# Mutating a minibinder against a methyltransferase

The binder covered an exposed β-strand and the neighboring helices of a class I SAM-dependent methyltransferase from Actinomycetes, whose sequence here may represent a single domain. The binder, a 64-residue helix-and-sheet protein, laid its first strand alongside the target's, with its helix on one side of the joined sheet and its other strands on the other.

Target sequence: MHELDQQLIARWSASINGQIIDAGCGPGHWTSYLHGQGATIEGIDLVPEFINDARRRFPEVPFRLGSFIAMESADRIASGVLAWYSLIHISPDDVPLALREFARILVPGGHLLIGFFDGLPRTPSHMRLQLRTTGPLSRWSAF

Starting binder: MDEEFEELMELAERIAEFLFELGHPAVTLSVVFRPRDDDGELYEVIVTLDDDGEIEVRVRRFRR

Folding the sequences together gives this model.
Amino acid sequence: MHELDQQLIARWSASINGQIIDAGCGPGHWTSYLHGQGATIEGIDLVPEFINDARRRFPEVPFRLGSFIAMESADRIASGVLAWYSLIHISPDDVPLALREFARILVPGGHLLIGFFDGLPRTPSHMRLQLRTTGPLSRWSAF
Amino acid sequence: MDEEFEELMELAERIAEFLFELGHPAVTLSVVFRPRDDDGELYEVIVTLDDDGEIEVRVRRFRR
Repeated sequence: MHELDQQLIARWSASINGQIIDAGCGPGHWTSYLHGQGATIEGIDLVPEFINDARRRFPEVPFRLGSFIAMESADRIASGVLAWYSLIHISPDDVPLALREFARILVPGGHLLIGFFDGLPRTPSHMRLQLRTTGPLSRWSAF
Repeated sequence: MDEEFEELMELAERIAEFLFELGHPAVTLSVVFRPRDDDGELYEVIVTLDDDGEIEVRVRRFRR
């Protein structure tokens, strides 16, 4: 884990009072790191081997097998969602489903953090295409 | 402005607009990337969406 990533994610986590979901937690390194910083956090990953490894390595940290495009979590239970390199591993057609689930479980005023590695989104161009909307984007150009 | 940074801004804005169209209450979105040519930096684009659908965008830079 890069030091700058740790600083950014730890600061983000420290400002959140409430449940954090690590969506696509893999073997649980970020989940465990933030848990050790005092966060209320749970990791979710679709890959059974990752969850089994995470539970063995970090027995005090909550992990759950599940898909972040169709989570079994209740509405409005999370104050934060962390998606660190999670969206690059799913089909382009599933990206809107993931975002819908993140929105569903987030409380009003909640926080969503999405991370990409090594420059411009190695987010496949399909993610940009799938997120294309018609709307008042002109208001955003007020910078 | 870096072309990669502009694409990150556009991505963050599209995600925020998508969340607004879903009718989501106020949310703060952070989209983070590391420039390929500078491992000592991270960029964070922070988009705040309020109840009226108004969007505010801020940029932060993290460096060693």

All structures and binding outcomes were computed, and nothing was measured. Each trial mutated the baseline, meaning the best binder so far, and was compared with it.

## Trial 1: E13N and F18L

With E13N and F18L, predicted affinity fell. In the binder's helix, Phe18 had rested against target Pro96 and Leu99, whereas the smaller leucine reached only Leu99. Binder position 13 went from no lasting contact to grazing target Pro136 and Leu137. Neither mutation could be blamed individually.

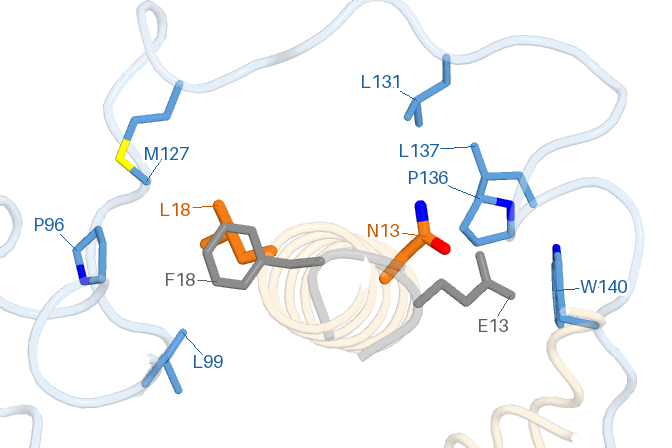
F18L and E13N near target Pro96, Leu99, Pro136 and Leu137, with old side chains gray, new ones orange and target residues blue. Throughout, dashed lines are the polar contacts of just the one model drawn; the text counts only contacts that most of the models share.

## Trial 2: T28E and S30A

The modeled complex suggested that T28E and S30A loosened binding. Both positions, in the binder's first strand, kept their backbone hydrogen bonds to target Gly110, Leu112 and Ile114. Glu28 even added a hydrogen bond to target His111, although the binder settled differently. The local contacts did not explain the decline.

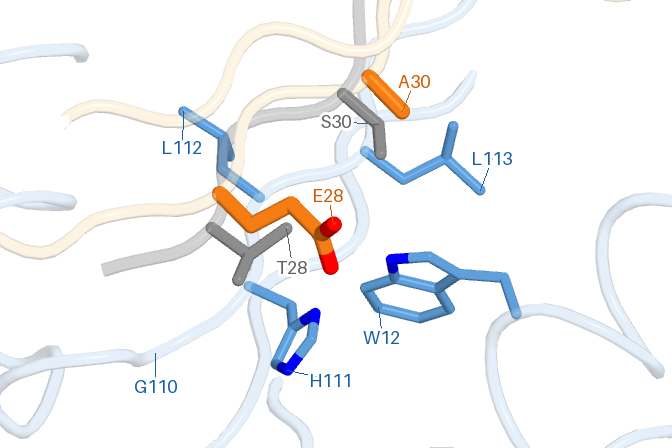
T28E and S30A beside target Gly110, His111, Leu112 and Leu113.

## Trial 3: V32N and D39I

For V32N and D39I, computed affinity was greatly diminished. Val32, in the binder's first strand, had nestled among target Leu8, Trp84 and Leu113. Asparagine lost Leu113 and the backbone hydrogen bond to target Phe116. Binder loop position 39 made no lasting contact either way, so a polar amide in hydrophobic surroundings seemed the likelier cause.

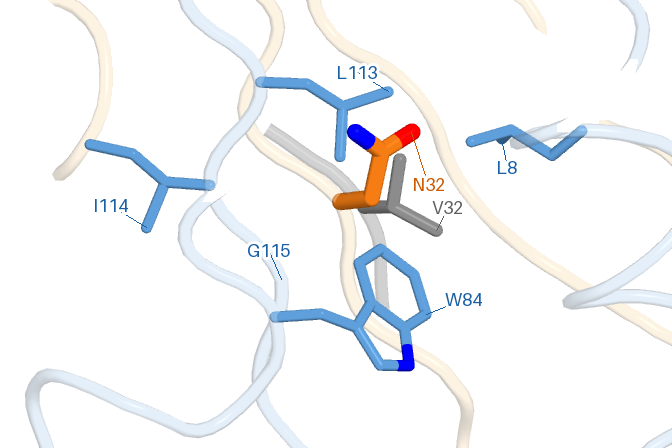
V32N among target Leu8, Trp84, Leu113 and Ile114.

## Trial 4: T28I and E44D

After T28I and E44D, the binder was predicted to bind more loosely. Binder Ile28 kept threonine's strand pairing and its contact with target His111. In the binder's second strand, Glu44 had brushed target Leu8, while aspartate sat near target Asp5 as the binder moved. Repulsion between the two acids may have contributed.

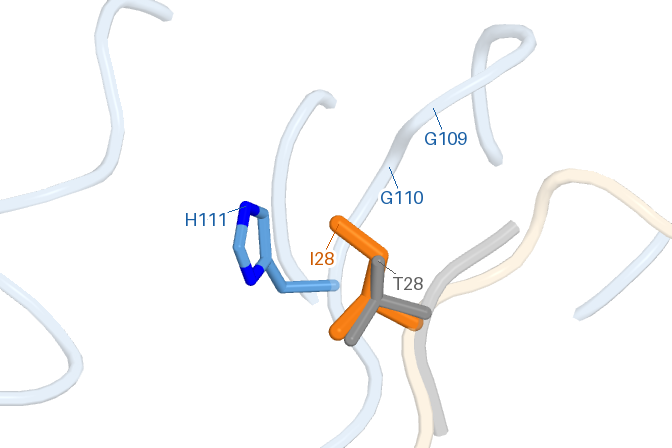
T28I beside target Gly109, Gly110 and His111.

## Trial 5: E13L and F18E

With E13L and F18E, predicted affinity stayed about where it was. Binder Glu18 kept target Leu99 but lost Pro96, as leucine had in trial 1, so losing Pro96 was not necessarily costly. The binder repositioned, its previously free position 13 skimming target Leu131 and its Glu17 meeting target Leu129, which may have compensated. The baseline stayed.

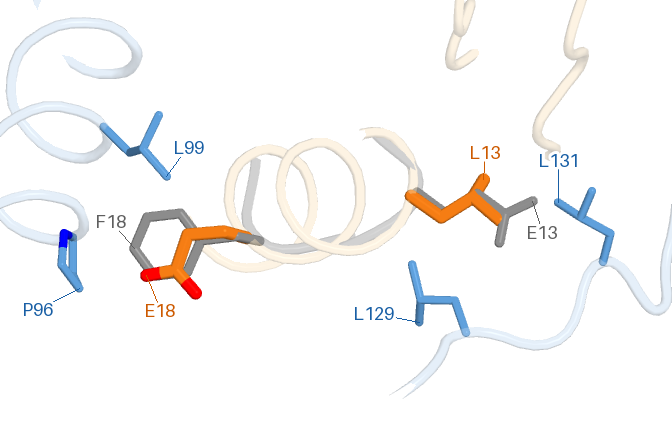
F18E and E13L near target Pro96, Leu99, Leu129 and Leu131, with the old binder laid onto the new pose.

## Trial 6: E7R and V32A

The model suggested that E7R and V32A tightened binding, and both were carried forward. In the binder's helix, Arg7 gave up glutamate's salt bridge to target Arg128. Binder Ala32 let go of target Leu8 and Leu113 but kept Trp84 and its strand pairing. Binder Arg34 gained a hydrogen bond to target His2 and backbone pairing with Asp118. A smaller side chain may have let the strands close further, though removing the acid at position 7 could also have mattered.

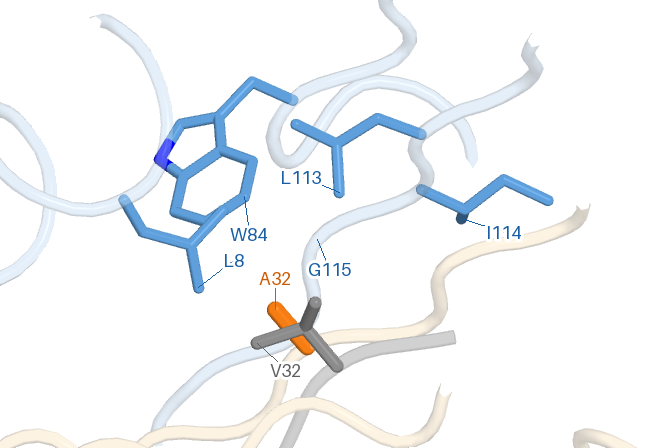
V32A among target Leu8, Trp84, Leu113 and Ile114.

## Trial 7: L11Y and E54Y

For L11Y and E54Y, computed affinity dropped below the new baseline. Tyr11, in the binder's helix, touched target Phe116 as leucine had, and third-strand position 54 stayed clear of the target. The binder shifted, and its Arg34 lost the backbone pairing with target Asp118, perhaps because the bulkier ring pried the partners apart.

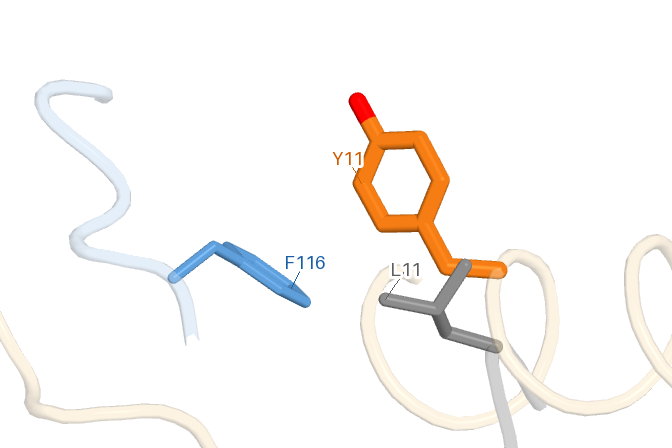
L11Y beside target Phe116.

## Trial 8: E4I and P25H

After E4I and P25H, the binder was expected to bind more tightly, and this became the baseline. In the loop after the binder's helix, Pro25 had only grazed target Pro108 and Gly109, whereas histidine lay firmly against Pro108. Nearby, binder Leu19 gained target Ala103 and Leu112, and binder Leu22 gained Ala103. Helix position 4 of the binder made no lasting contact before or after, making the loop the more plausible, though unproven, source of the gain.

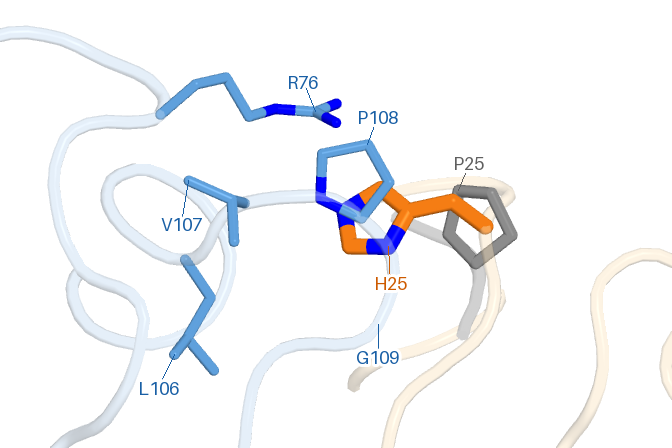
P25H near target Leu106, Pro108 and Gly109, with the old binder laid onto the new pose.

## Trial 9: A32F and R36D

With A32F and R36D, predicted affinity fell sharply. Binder Phe32 reached target Leu8 and Leu113 as well as Trp84, but the binder's helix lost its hold on target Ala103, Leu112 and Ile114, as though the ring acted as a wedge. Binder loop residue Arg36 had leaned on target Asp118, and aspartate, sharing that residue's charge, lost the contact. Either mutation could have hurt.

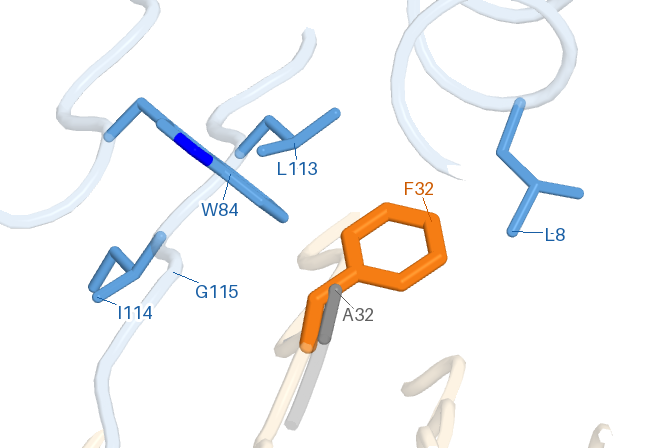
A32F among target Leu8, Trp84, Leu113 and Ile114.

## Trial 10: L19V and R34P

The modeling suggested that L19V and R34P loosened binding drastically, leaving no trustworthy arrangement of the complex. Binder Leu19 had covered target Ala103 and Leu112, and valine is shorter and less suited to a helix. Binder Arg34 had bonded to target His2, Asp5 and the Phe116 backbone. Proline lacks both a charge and a backbone NH, so it plausibly disrupted that end of the strand.

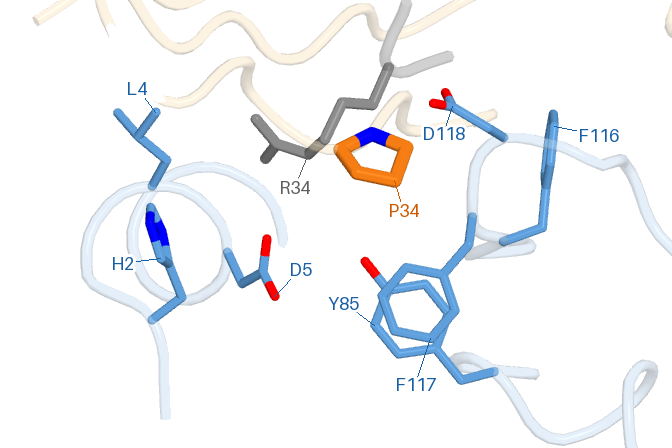
R34P near target His2, Asp5, Phe116 and Asp118.

## Trial 11: R36P and F62Y

For R36P and F62Y, computed affinity was roughly retained, and neither was kept. Binder Pro36 met target Asp118 only lightly compared with arginine. In the binder's third strand, Tyr62 extended phenylalanine's contact with target Leu8 to Gln7 and Arg11, while binder Phe33 lost target Phe116, Phe117 and Asp118. Gains and losses may have canceled.

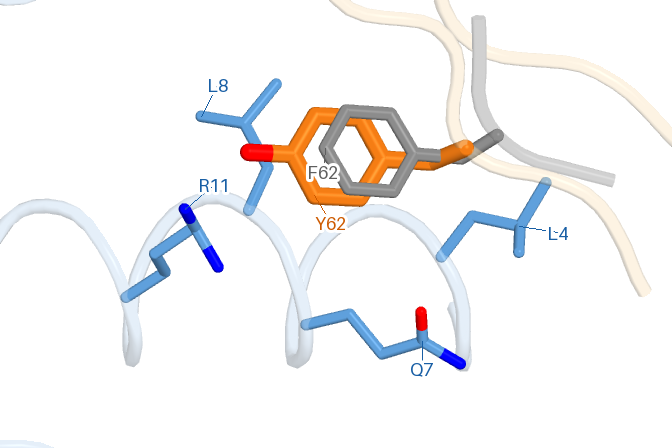
F62Y beside target Leu4, Gln7, Leu8 and Arg11.

## Trial 12: L29N and E44D

After L29N and E44D, the binder was predicted to bind far more loosely, and it could not be placed reliably. Leu29, in the binder's first strand, had sat against target Leu112 and Ile114, and binder Glu44 against target Leu8. E44D had accompanied a milder decline in trial 4, on an earlier baseline, so putting polar asparagine against two hydrophobic side chains was probably the larger problem.

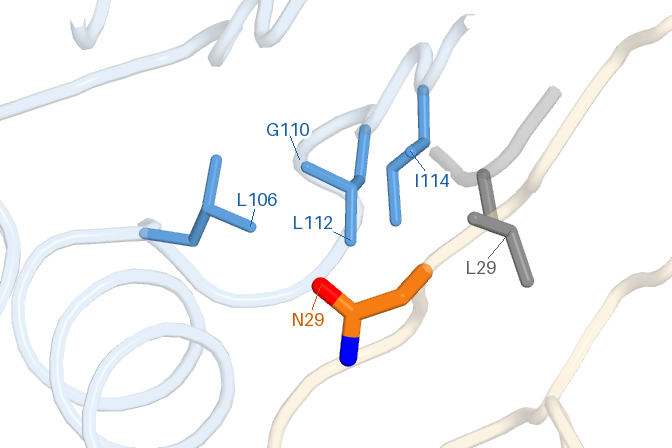
L29N near target Leu106, Leu112 and Ile114.

## Trial 13: L8D and A32W

With L8D and A32W, predicted affinity plunged, and no dependable complex emerged. The binder's helical Leu8 had contacted target Phe116, a poor partner for a charged aspartate. Tryptophan also demanded much more room than binder Ala32 had occupied beside target Trp84. Crowding would fit the phenylalanine result, but the two mutations were not separated.

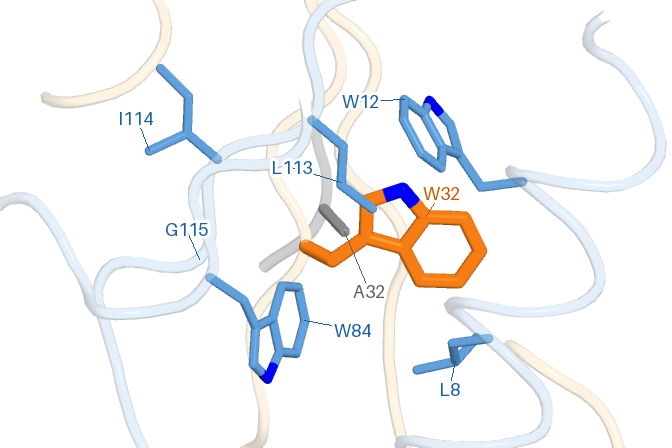
A32W among target Leu8, Trp12, Trp84 and Leu113.

## Trial 14: L8Y and F33K

The modeled complex suggested that L8Y and F33K loosened binding greatly. Binder Tyr8 kept target Phe116 and added Leu120. Phe33, in the binder's first strand, had lain along target Phe116, Phe117 and Asp118, but lysine only skimmed the last two. The binder moved, and its His25 left target Pro108. Losing aromatic cover was one plausible cause, and extra bulk in the helix another.

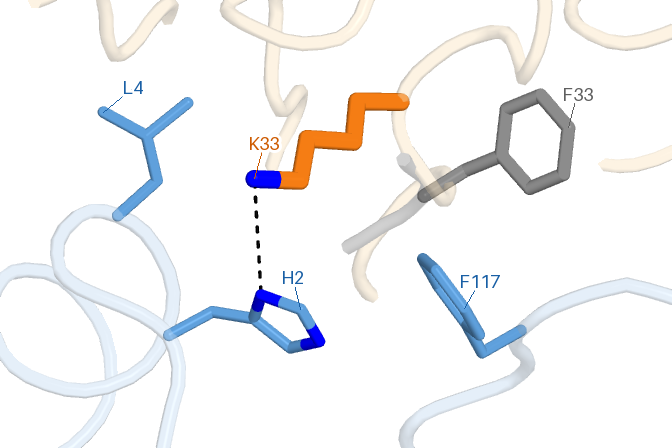
F33K near target His2, Leu4 and Phe117, with the old binder laid onto the new pose.

## Trial 15: I15K and R60W

For I15K and R60W, computed affinity was diminished. The binder's helical Ile15 had fitted against target Leu99 and Ile114, while lysine scarcely reached Leu99. In the binder's third strand, Trp60 removed a positive charge near target Arg11 but made little contact. The binder shifted, and its Leu11, Ala32 and Phe33 lost contacts with target Phe116. A charge on the hydrophobic helix face probably outweighed any relief from repulsion.

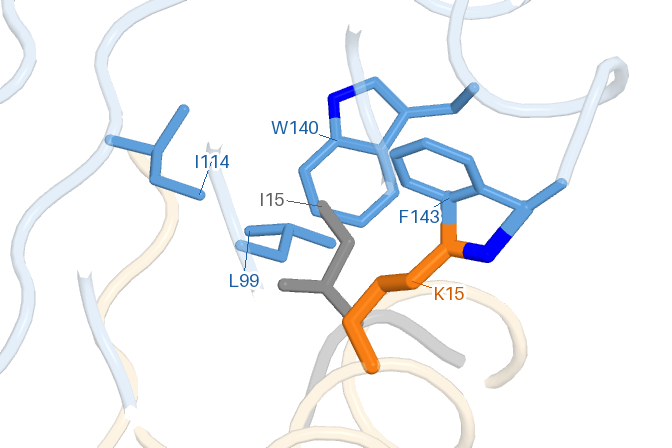
I15K near target Leu99, Ile114, Trp140 and Phe143.

## Trial 16: E3P and I55M

After E3P and I55M, the binder was predicted to bind more tightly, and both mutations joined the baseline. Neither binder position, one at the start of the helix and one in the third strand, had lasting contact with the target before or after. The contacts therefore offered no explanation, although an effect on the binder's own fold was possible.

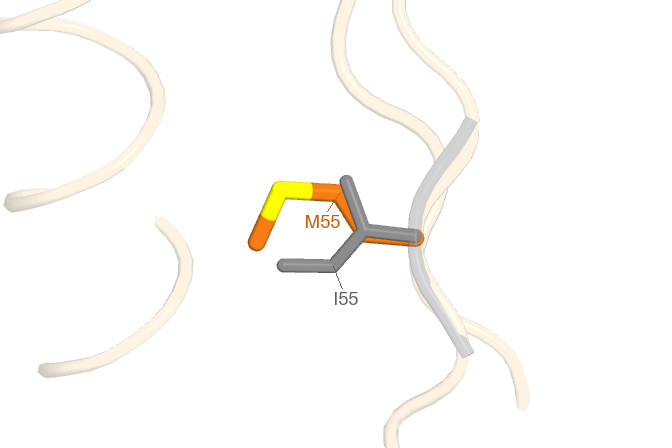
I55M, with no target residue close enough to be drawn.

## Trial 17: E6R and S30A

With E6R and S30A, predicted affinity was essentially unchanged, and the baseline stood. Position 6 in the binder's helix remained away from the target. Binder Ala30 preserved serine's backbone bonds to target Leu112 and Ile114 and its contact with Leu113. The hydroxyl thus seemed dispensable, which cast some suspicion on T28E in trial 2.

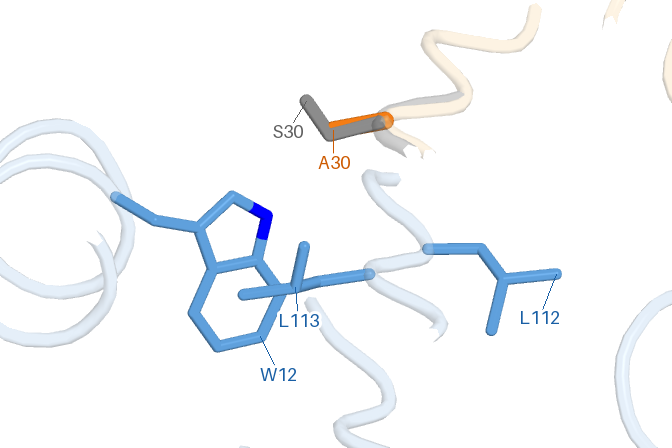
S30A beside target Trp12, Leu112 and Leu113.

## Trial 18: G23A and R64N

The model suggested that G23A and R64N left binding much as before, and neither was adopted. At the end of the binder's helix, Ala23 lost glycine's backbone hydrogen bond to target Arg76 and merely brushed Arg76 and Ala103. The binder's terminal Asn64 kept target Leu4 but lost arginine's salt bridge to Glu3. These peripheral bonds apparently contributed little.

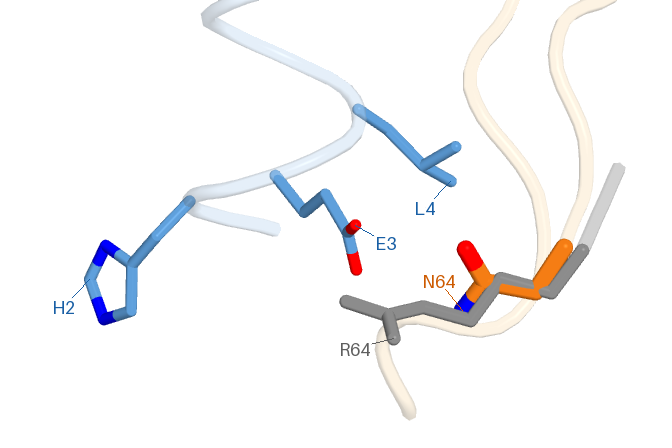
R64N beside target His2, Glu3 and Leu4.

## The final design

The best design came from trial 16 and carried E3P, E4I, E7R, P25H, V32A and I55M. It was predicted to bind far better than the starting binder, with a confidently modeled interface.

Final binder: MDPIFERLMELAERIAEFLFELGHHAVTLSVAFRPRDDDGELYEVIVTLDDDGEMEVRVRRFRR

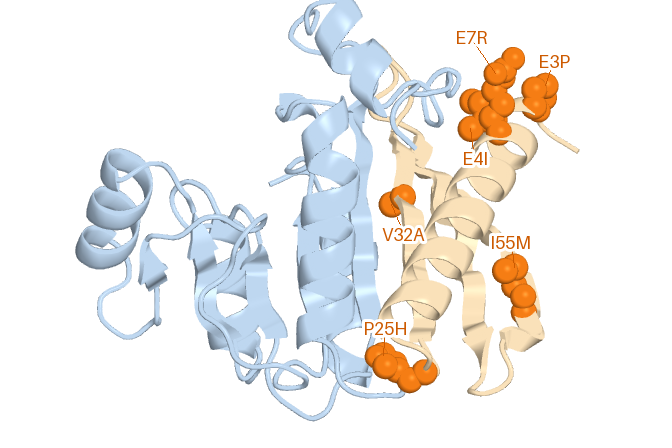
The whole final complex, with the target pale blue, the binder pale orange and side chains that differ from the start as orange spheres.

## What the target wanted

The predictions favored continuous backbone pairing between the binder's stretch from Ala26 to Arg36 and the target's from Gly109 to Asp118. Along it, they favored threonine at binder position 28, serine or alanine at 30, and a small nonpolar residue at 32, facing target Trp84. Binder Leu29 and Phe33 covered hydrophobic target residues, and Arg34 supplied both backbone and side-chain bonds.

Beside that strand, the favored binder helix presented aliphatic side chains: Leu11 toward target Phe116, Ile15 toward Leu99 and Ile114, and Leu19 toward Ala103 and Leu112. Histidine suited binder position 25, against target Pro108. On the opposite face, binder Leu42 and Phe62 covered target Leu4 and Leu8.

The predictions disfavored designs with asparagine or large rings at binder position 32, polar or charged residues at 8, 15, 29 or 33, tyrosine at 8 or 11, proline at 34, and aspartate at 44. Since mutations came in pairs, these assignments remained inferences. Overall, the models favored a closely fitted strand with hydrophobic flanks over extra bulk or peripheral salt bridges.